The target was Probable N-acetyltransferase 14, from bacteria.

Target sequence: MDLLLLADPSEKLIAQYLRRGDCYVAKTEDGDFVGVYVLLPTRPDTAELVNVAVDERHQGNGIGKALVLHAIDTARREGYRTIEAGTGNSSVGQLALYQKCGFRIVGVDLDFFARHYDEPIFENGIRCRDMIRMSQDL

Starting nanobody, numbered sequentially along the chain: QVQLQESGGGLVQAGGSLRLSCAVSGITDSDYDVYWYRQAPGKQRELVAIIYKDGDIYYADSAKGRFTISRDNTKNTVYLQMDNLKPEDTAVYYCNAVHDKMLYWGQGTQVTVSS

Here is the predicted structure of the unmutated complex.
Amino acid sequence: MDLLLLADPSEKLIAQYLRRGDCYVAKTEDGDFVGVYVLLPTRPDTAELVNVAVDERHQGNGIGKALVLHAIDTARREGYRTIEAGTGNSSVGQLALYQKCGFRIVGVDLDFFARHYDEPIFENGIRCRDMIRMSQDL
Amino acid sequence: QVQLQESGGGLVQAGGSLRLSCAVSGITDSDYDVYWYRQAPGKQRELVAIIYKDGDIYYADSAKGRFTISRDNTKNTVYLQMDNLKPEDTAVYYCNAVHDKMLYWGQGTQVTVSS
Repeated sequence: MDLLLLADPSEKLIAQYLRRGDCYVAKTEDGDFVGVYVLLPTRPDTAELVNVAVDERHQGNGIGKALVLHAIDTARREGYRTIEAGTGNSSVGQLALYQKCGFRIVGVDLDFFARHYDEPIFENGIRCRDMIRMSQDL
Repeated sequence: QVQLQESGGGLVQAGGSLRLSCAVSGITDSDYDVYWYRQAPGKQRELVAIIYKDGDIYYADSAKGRFTISRDNTKNTVYLQMDNLKPEDTAVYYCNAVHDKMLYWGQGTQVTVSS
């Protein structure tokens, strides 16, 4: 749960994702938790990567990219034609990460975070308001 | 506890070969995938090769024709044979085992290819 909260601060939304999706957890060889992602089927032939988090002690060392690449491979192996992801307008690092992994911006869900989260979220000095929708064909 | 140990890295001249090993302990049923990644200084981590639990294999374009991934289930070890090495192959190489939706991560082994 704690790693999931780094990427998505709503426990209510996280609980919904966990009921519907597959959760993958990353550990080091020493047994430390270093990352997590959740892959959620959303439509026929489409899966969504709804949560990617890397432990603060291990951020910046390439683990996040590896998790996203693994999620893409998992979705391909399970027969999906499309993988989708979303990130907040304020999450510039995540936006870069997804594009480096082959995602393209396909839309914006205005005020997504204001509608679904009880408290304002700030990141990089920017209020997180909109969901930037991204996708990649598999 | 599941543990991974990468080994086999080192310094090699261009055109040479190295064999990396990923020893997996704590998984006894051979029902795991292994992914090899690499990351050069200042570069993004990239996928190199995968061997799946069912025996399927994937190679990234950078590895096709030069690298061979294999596994020995009696030793719970996955190998990455790297032939015809080039300076651009210089990186830390990481193995990652996937078992029961758990991704286990090693600390990596350095490969340096001199011209």

All structures and effects on binding described here were computed, and none was measured.

The first mutant was L103P, in the binder's CDR3. Leu103 lay against target Tyr24, Val25, Ala26 and His70, and its backbone hydrogen-bonded to those of Val25 and Lys27. The change was predicted to be very harmful, and no reliable bound arrangement emerged. Proline has no amide hydrogen and restricts the backbone, so it probably disrupted the pairing with this target strand.

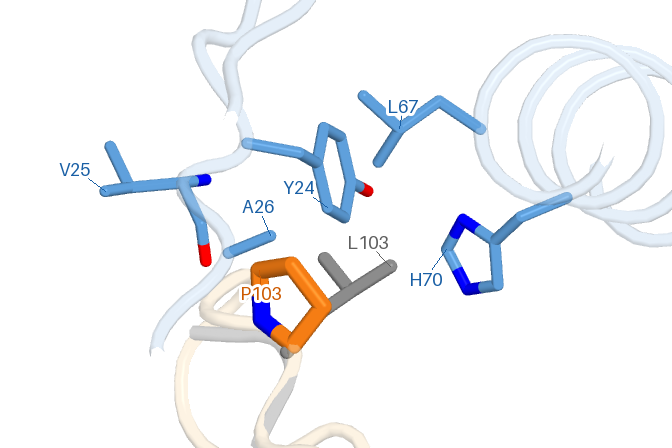
L103P overlaid on the earlier design's pose near target Tyr24, Val25, Ala26 and His70, with the old side chain gray, the new one orange and target residues blue. Dashes in these pictures mark polar contacts in a single prediction; only those that persist from model to model count as bonds in the text.

Y52W and Y104R came together. In CDR2, Tyr52 hydrogen-bonded to target Asp73 and leaned on Arg77, while Tyr104 in CDR3 touched target Lys27. The pair was predicted to diminish binding sharply. The complex was too uncertain to read contacts from. Tryptophan may have fitted poorly against the target helix, or arginine may have been repelled by Lys27.

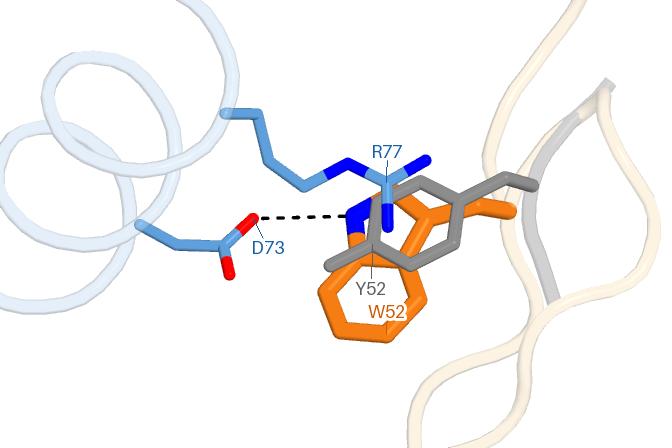
Y52W beside target Asp73 and Arg77.

Next were K101F and M102N. Binder Lys101 formed a salt bridge with target Asp22, touched Tyr24 and paired with the backbone of Val25, while binder Met102 rested on target Val25 and Lys27. This mutant was predicted to be strongly deleterious and could not be placed with confidence. Losing either the charge pair or the nonpolar packing could have been responsible.

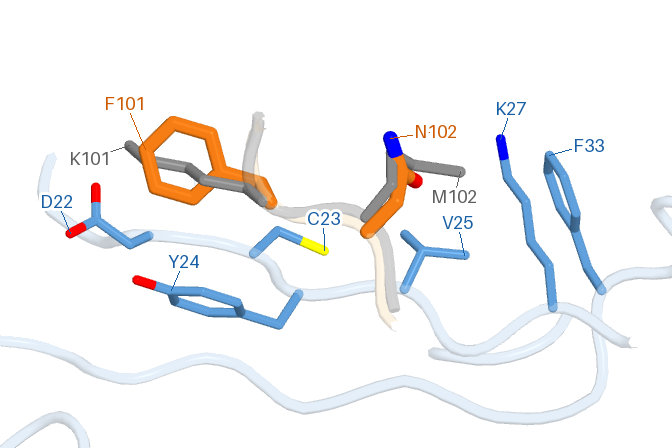
K101F and M102N near target Asp22, Tyr24, Val25 and Lys27.

D100R and M102I were also made on the starting design. Binder Asp100 had no consistent partner, and Met102 lay over target Val25 and Lys27. The combination was predicted to be helpful and became the running best. Arg100 found no lasting contact either, Ile102 touched only target Lys27, and binder Leu103 stopped packing against Val25. These contacts did not explain the gain. Isoleucine's preference for extended backbones or the altered loop charge might have mattered.

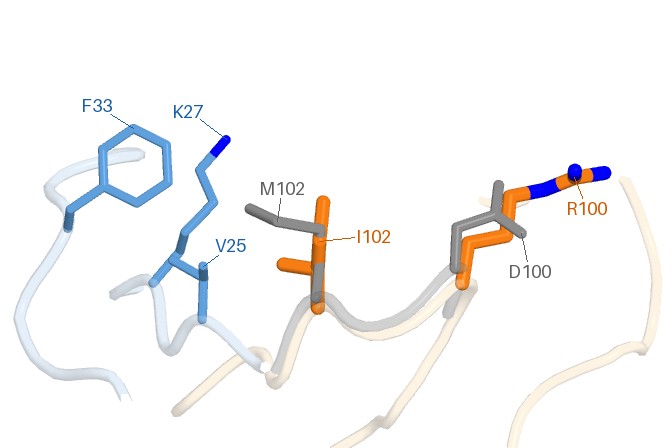
M102I and D100R with target Val25, Lys27 and Phe33.

Y52S replaced the binder tyrosine that met target Asp73 and Arg77. On its own, it was predicted to be severely harmful, leaving no trustworthy model of the complex. Serine kept a hydroxyl, but was probably too short to deliver it to Asp73 and had no ring to lay against Arg77.

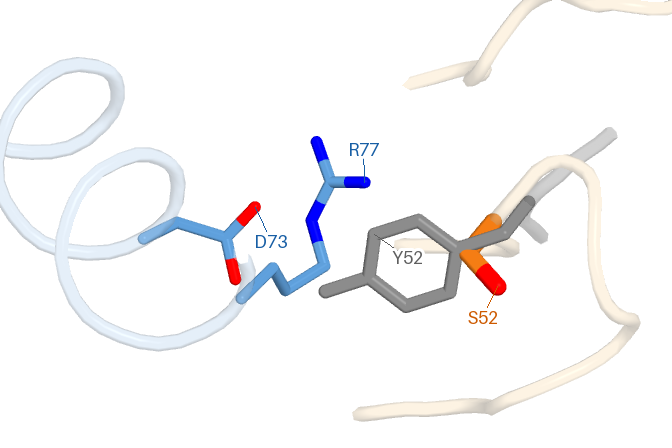
Y52S next to target Asp73 and Arg77.

Another mutant combined Y52W with D56R. Binder Tyr52 engaged target Asp73 and Arg77, and binder Asp56 formed a salt bridge with that same arginine. The changes were predicted to diminish binding greatly, and the binder's position became uncertain. Putting a positive charge opposite Arg77 was a plausible cause, although the loss of Tyr52 may have been enough.

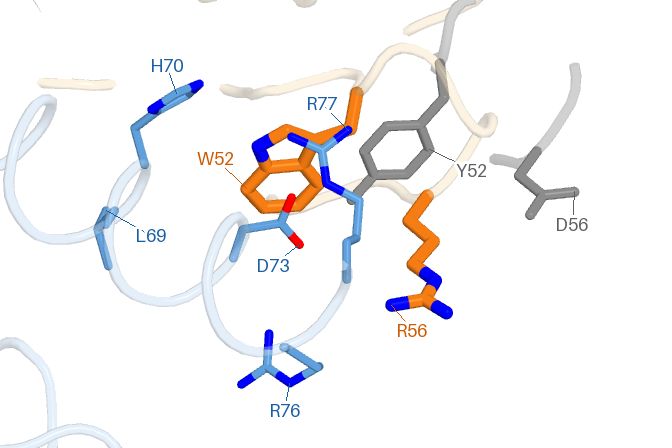
Y52W and D56R near target Asp73, Arg76 and Arg77.

I57T and Y58R altered CDR2 residues that had no regular contact with the target. Together they were predicted to boost binding, and both joined the running best. Thr57 remained uninvolved, whereas Arg58 formed a salt bridge with target Asp73 and lay against Arg76 despite their like charges. Elsewhere, binder Leu103 reached target Leu67, and binder Gln107 hydrogen-bonded to target Glu29. The salt bridge seemed the likeliest contributor, but Y58R was never tested alone.

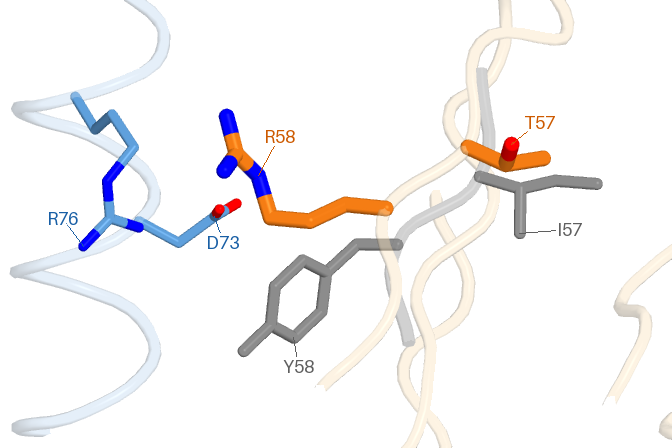
Y58R and I57T with target Asp73 and Arg76.

I102E changed a binder residue that, in this running best, touched target Val25 and Lys27. It was predicted to be deleterious. Glu102 kept both contacts and even added a salt bridge to Lys27, while binder Leu103 lost touch with target Leu67. The new charge pair may not have repaid the cost of drawing a carboxylate partly out of water.

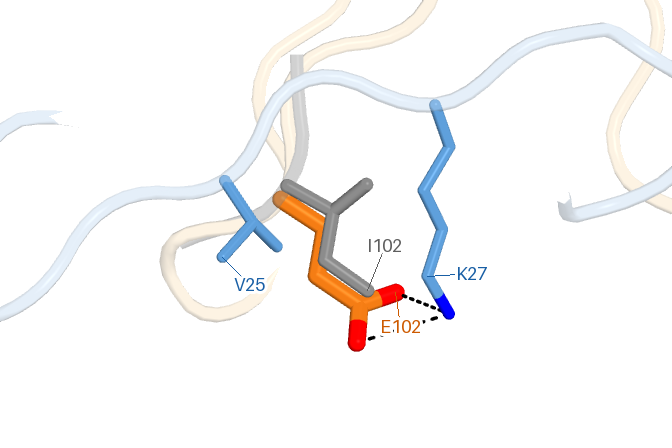
I102E beside target Val25 and Lys27.

K101F was then paired with Y104W. Binder Lys101 had its salt bridge to target Asp22 and its contacts with Tyr24 and Val25, and binder Tyr104 sat against target Lys27. The mutant was predicted to be harmful. Both new rings kept their neighbors and the backbone pairing survived, but the salt bridge vanished. Hydrogen bonds were gained elsewhere, while some packing against target Val25, Leu67 and Leu69 was lost. The missing charge was one possible cause, though the changes could not be separated.

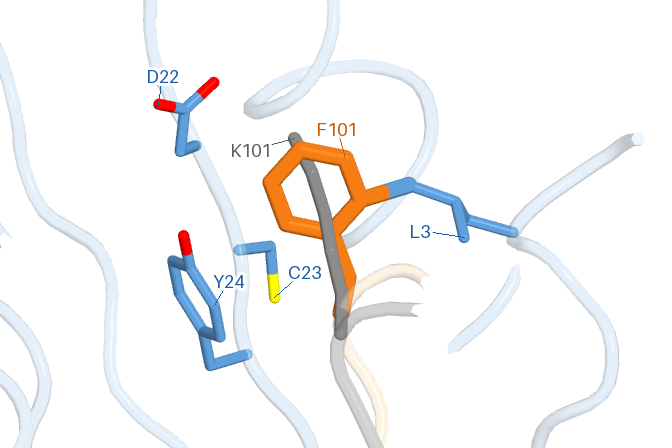
K101F near target Leu3, Asp22, Cys23 and Tyr24.

L103F enlarged the binder side chain seated among target Tyr24, Ala26, Leu67 and His70. This was predicted to diminish binding. Phe103 retained those neighbors and added target Val25 and Tyr37, but the binder's own Tyr37 lost target Leu69, its Tyr104 lost Lys27, and its Gln107 lost the hydrogen bond to Glu29. Making room for the ring may have loosened the surrounding interface.

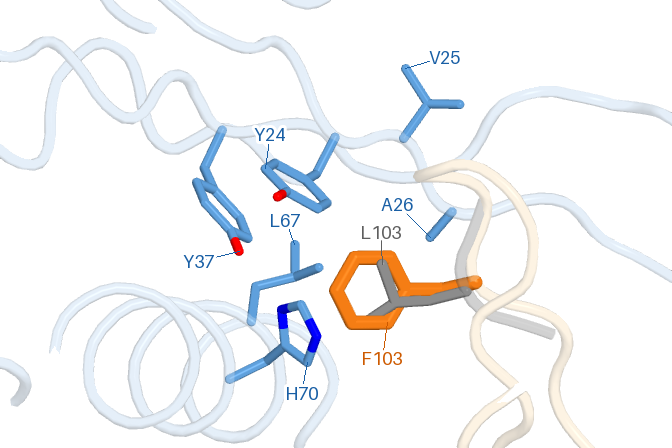
L103F among target Tyr24, Ala26, Tyr37, Leu67 and His70.

Y52Q and K101W replaced the binder's tyrosine at target Asp73 and Arg77 and its lysine at target Asp22 and Tyr24. The result was predicted to be highly deleterious, with no dependable binding geometry. Glutamine lacked the ring and tryptophan the charge, so both patches may have suffered.

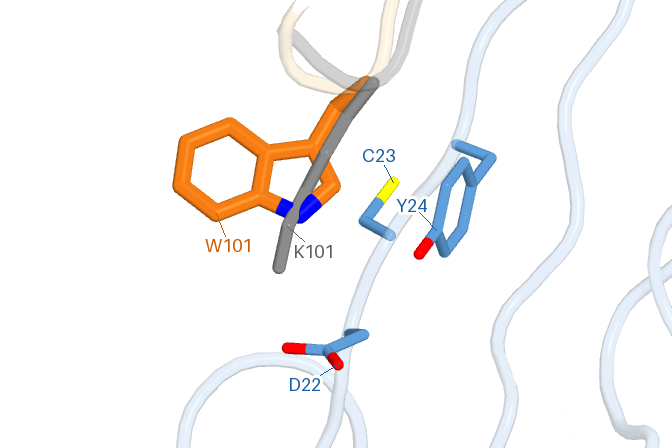
K101W overlaid on the earlier design's pose, with target Asp22, Cys23 and Tyr24.

Y35S came with L103I. In CDR1, Tyr35 rested on target His70 and hydrogen-bonded to Asp73, while binder Leu103 occupied its site between the target's strand and helix. The pair was predicted to be very harmful. Ser35 made no sustained contact. Ile103 kept the backbone pairing and touched target Val25, Ala26 and His70, and binder Glu6 came close to the like-charged target Glu29. Serine was probably too small to stand in for tyrosine, but this mutant alone could not assign blame.

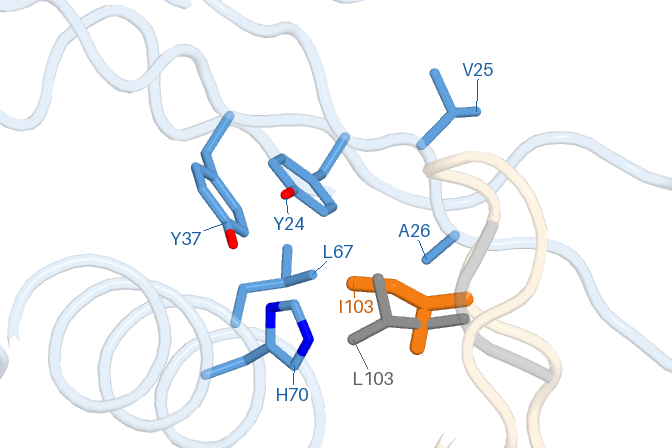
L103I near target Tyr24, Val25, Ala26 and His70.

Y35E and Y52F changed both binder tyrosines that hydrogen-bonded to target Asp73. They were predicted to diminish binding drastically, and no clear complex was obtained. Phenylalanine could not donate that hydrogen bond, and glutamate would likely have been repelled by the aspartate.

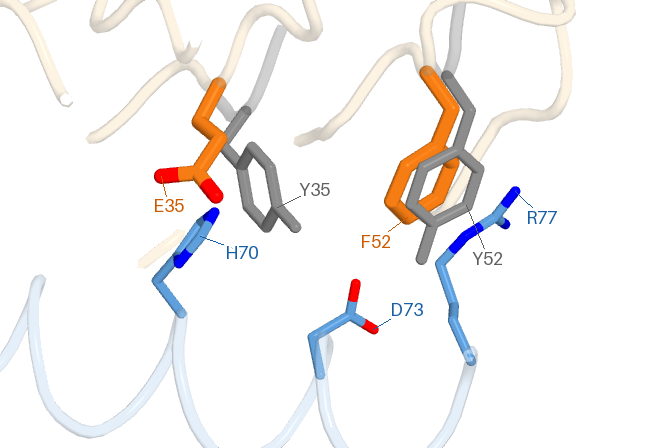
Y52F and Y35E with target His70, Asp73 and Arg77.

L103V shortened the binder leucine that touched target Tyr24, Ala26, Leu67 and His70. The change was predicted to be harmful. Val103 preserved the backbone pairing but packed only against Ala26. Hydrogen bonds appeared from binder Tyr37 to target Ala66 and from binder Trp105 to target Lys27, yet apparently did not make up for an underfilled site.

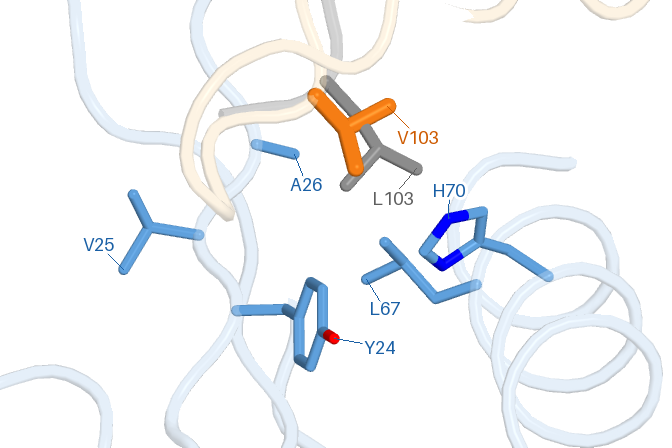
L103V with target Tyr24, Val25, Ala26, Leu67 and His70.

L103I was then tried alone, replacing the same leucine with the same neighbors. It was predicted to be neutral, so the running best kept leucine. Ile103 held the backbone pairing and touched target Ala26 and His70, and the same extra hydrogen bonds appeared as with valine. Its longer reach may explain why it fared better than valine. This result also pointed to Y35S as the main problem in the earlier pair.

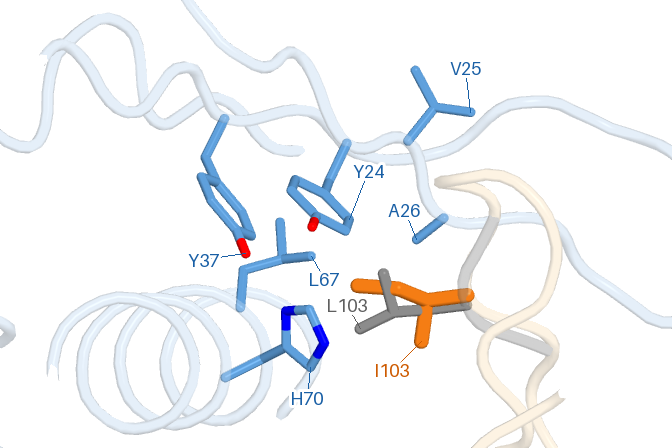
L103I among target Tyr24, Ala26, Leu67 and His70.

V98T changed a CDR3 valine that rested against target His70. It was predicted to be beneficial and was kept. Thr98 maintained the contact and added a hydrogen bond to His70. Binder Tyr37 and Trp105 gained hydrogen bonds to the target backbone, while some packing against target Val25, Ile63 and Leu67 was lost. Threonine has nearly valine's shape, so it probably supplied a polar partner without sacrificing the local fit.

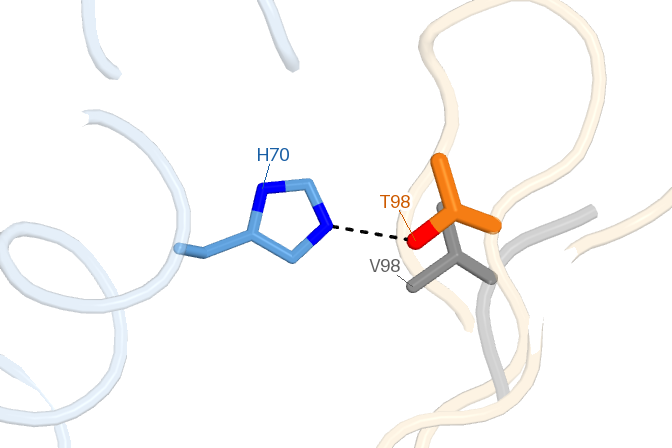
V98T beside target His70.

The best design overall carried I57T, Y58R, V98T, D100R and M102I, which together were predicted to boost binding greatly over the start.

Final sequence: QVQLQESGGGLVQAGGSLRLSCAVSGITDSDYDVYWYRQAPGKQRELVAIIYKDGDTRYADSAKGRFTISRDNTKNTVYLQMDNLKPEDTAVYYCNATHRKILYWGQGTQVTVSS

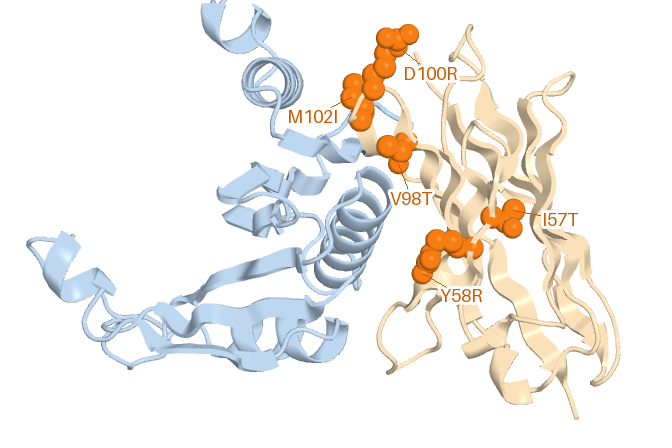
The whole final complex, with the target pale blue, the binder pale orange and side chains that differ from the start as orange spheres.

The predictions favored a binder that engaged both the target's strand around Val25 to Lys27 and its helix around His70 to Arg77. Along the strand and the loop after it, binder positions 101, 103 and 105 supplied backbone hydrogen bonds. Position 103 preferred leucine or isoleucine, with valine apparently too small and phenylalanine too large. Isoleucine did better than glutamate at 102, and lysine remained the choice at 101, although its aromatic replacements were only tested alongside other changes.

On the helix, the favored arrangement surrounded target Asp73 with binder Tyr35, Tyr52 and Arg58, faced target Arg77 with binder Asp54 and Asp56, and offered target His70 the small hydroxyl-bearing Thr98. The predictions argued most strongly against proline at 103 and against mutants that gave up Tyr35 or Tyr52. They also gave no reason to chase contacts for their own sake, since binder Glu102 and Phe103 each added interactions and were still predicted to diminish binding.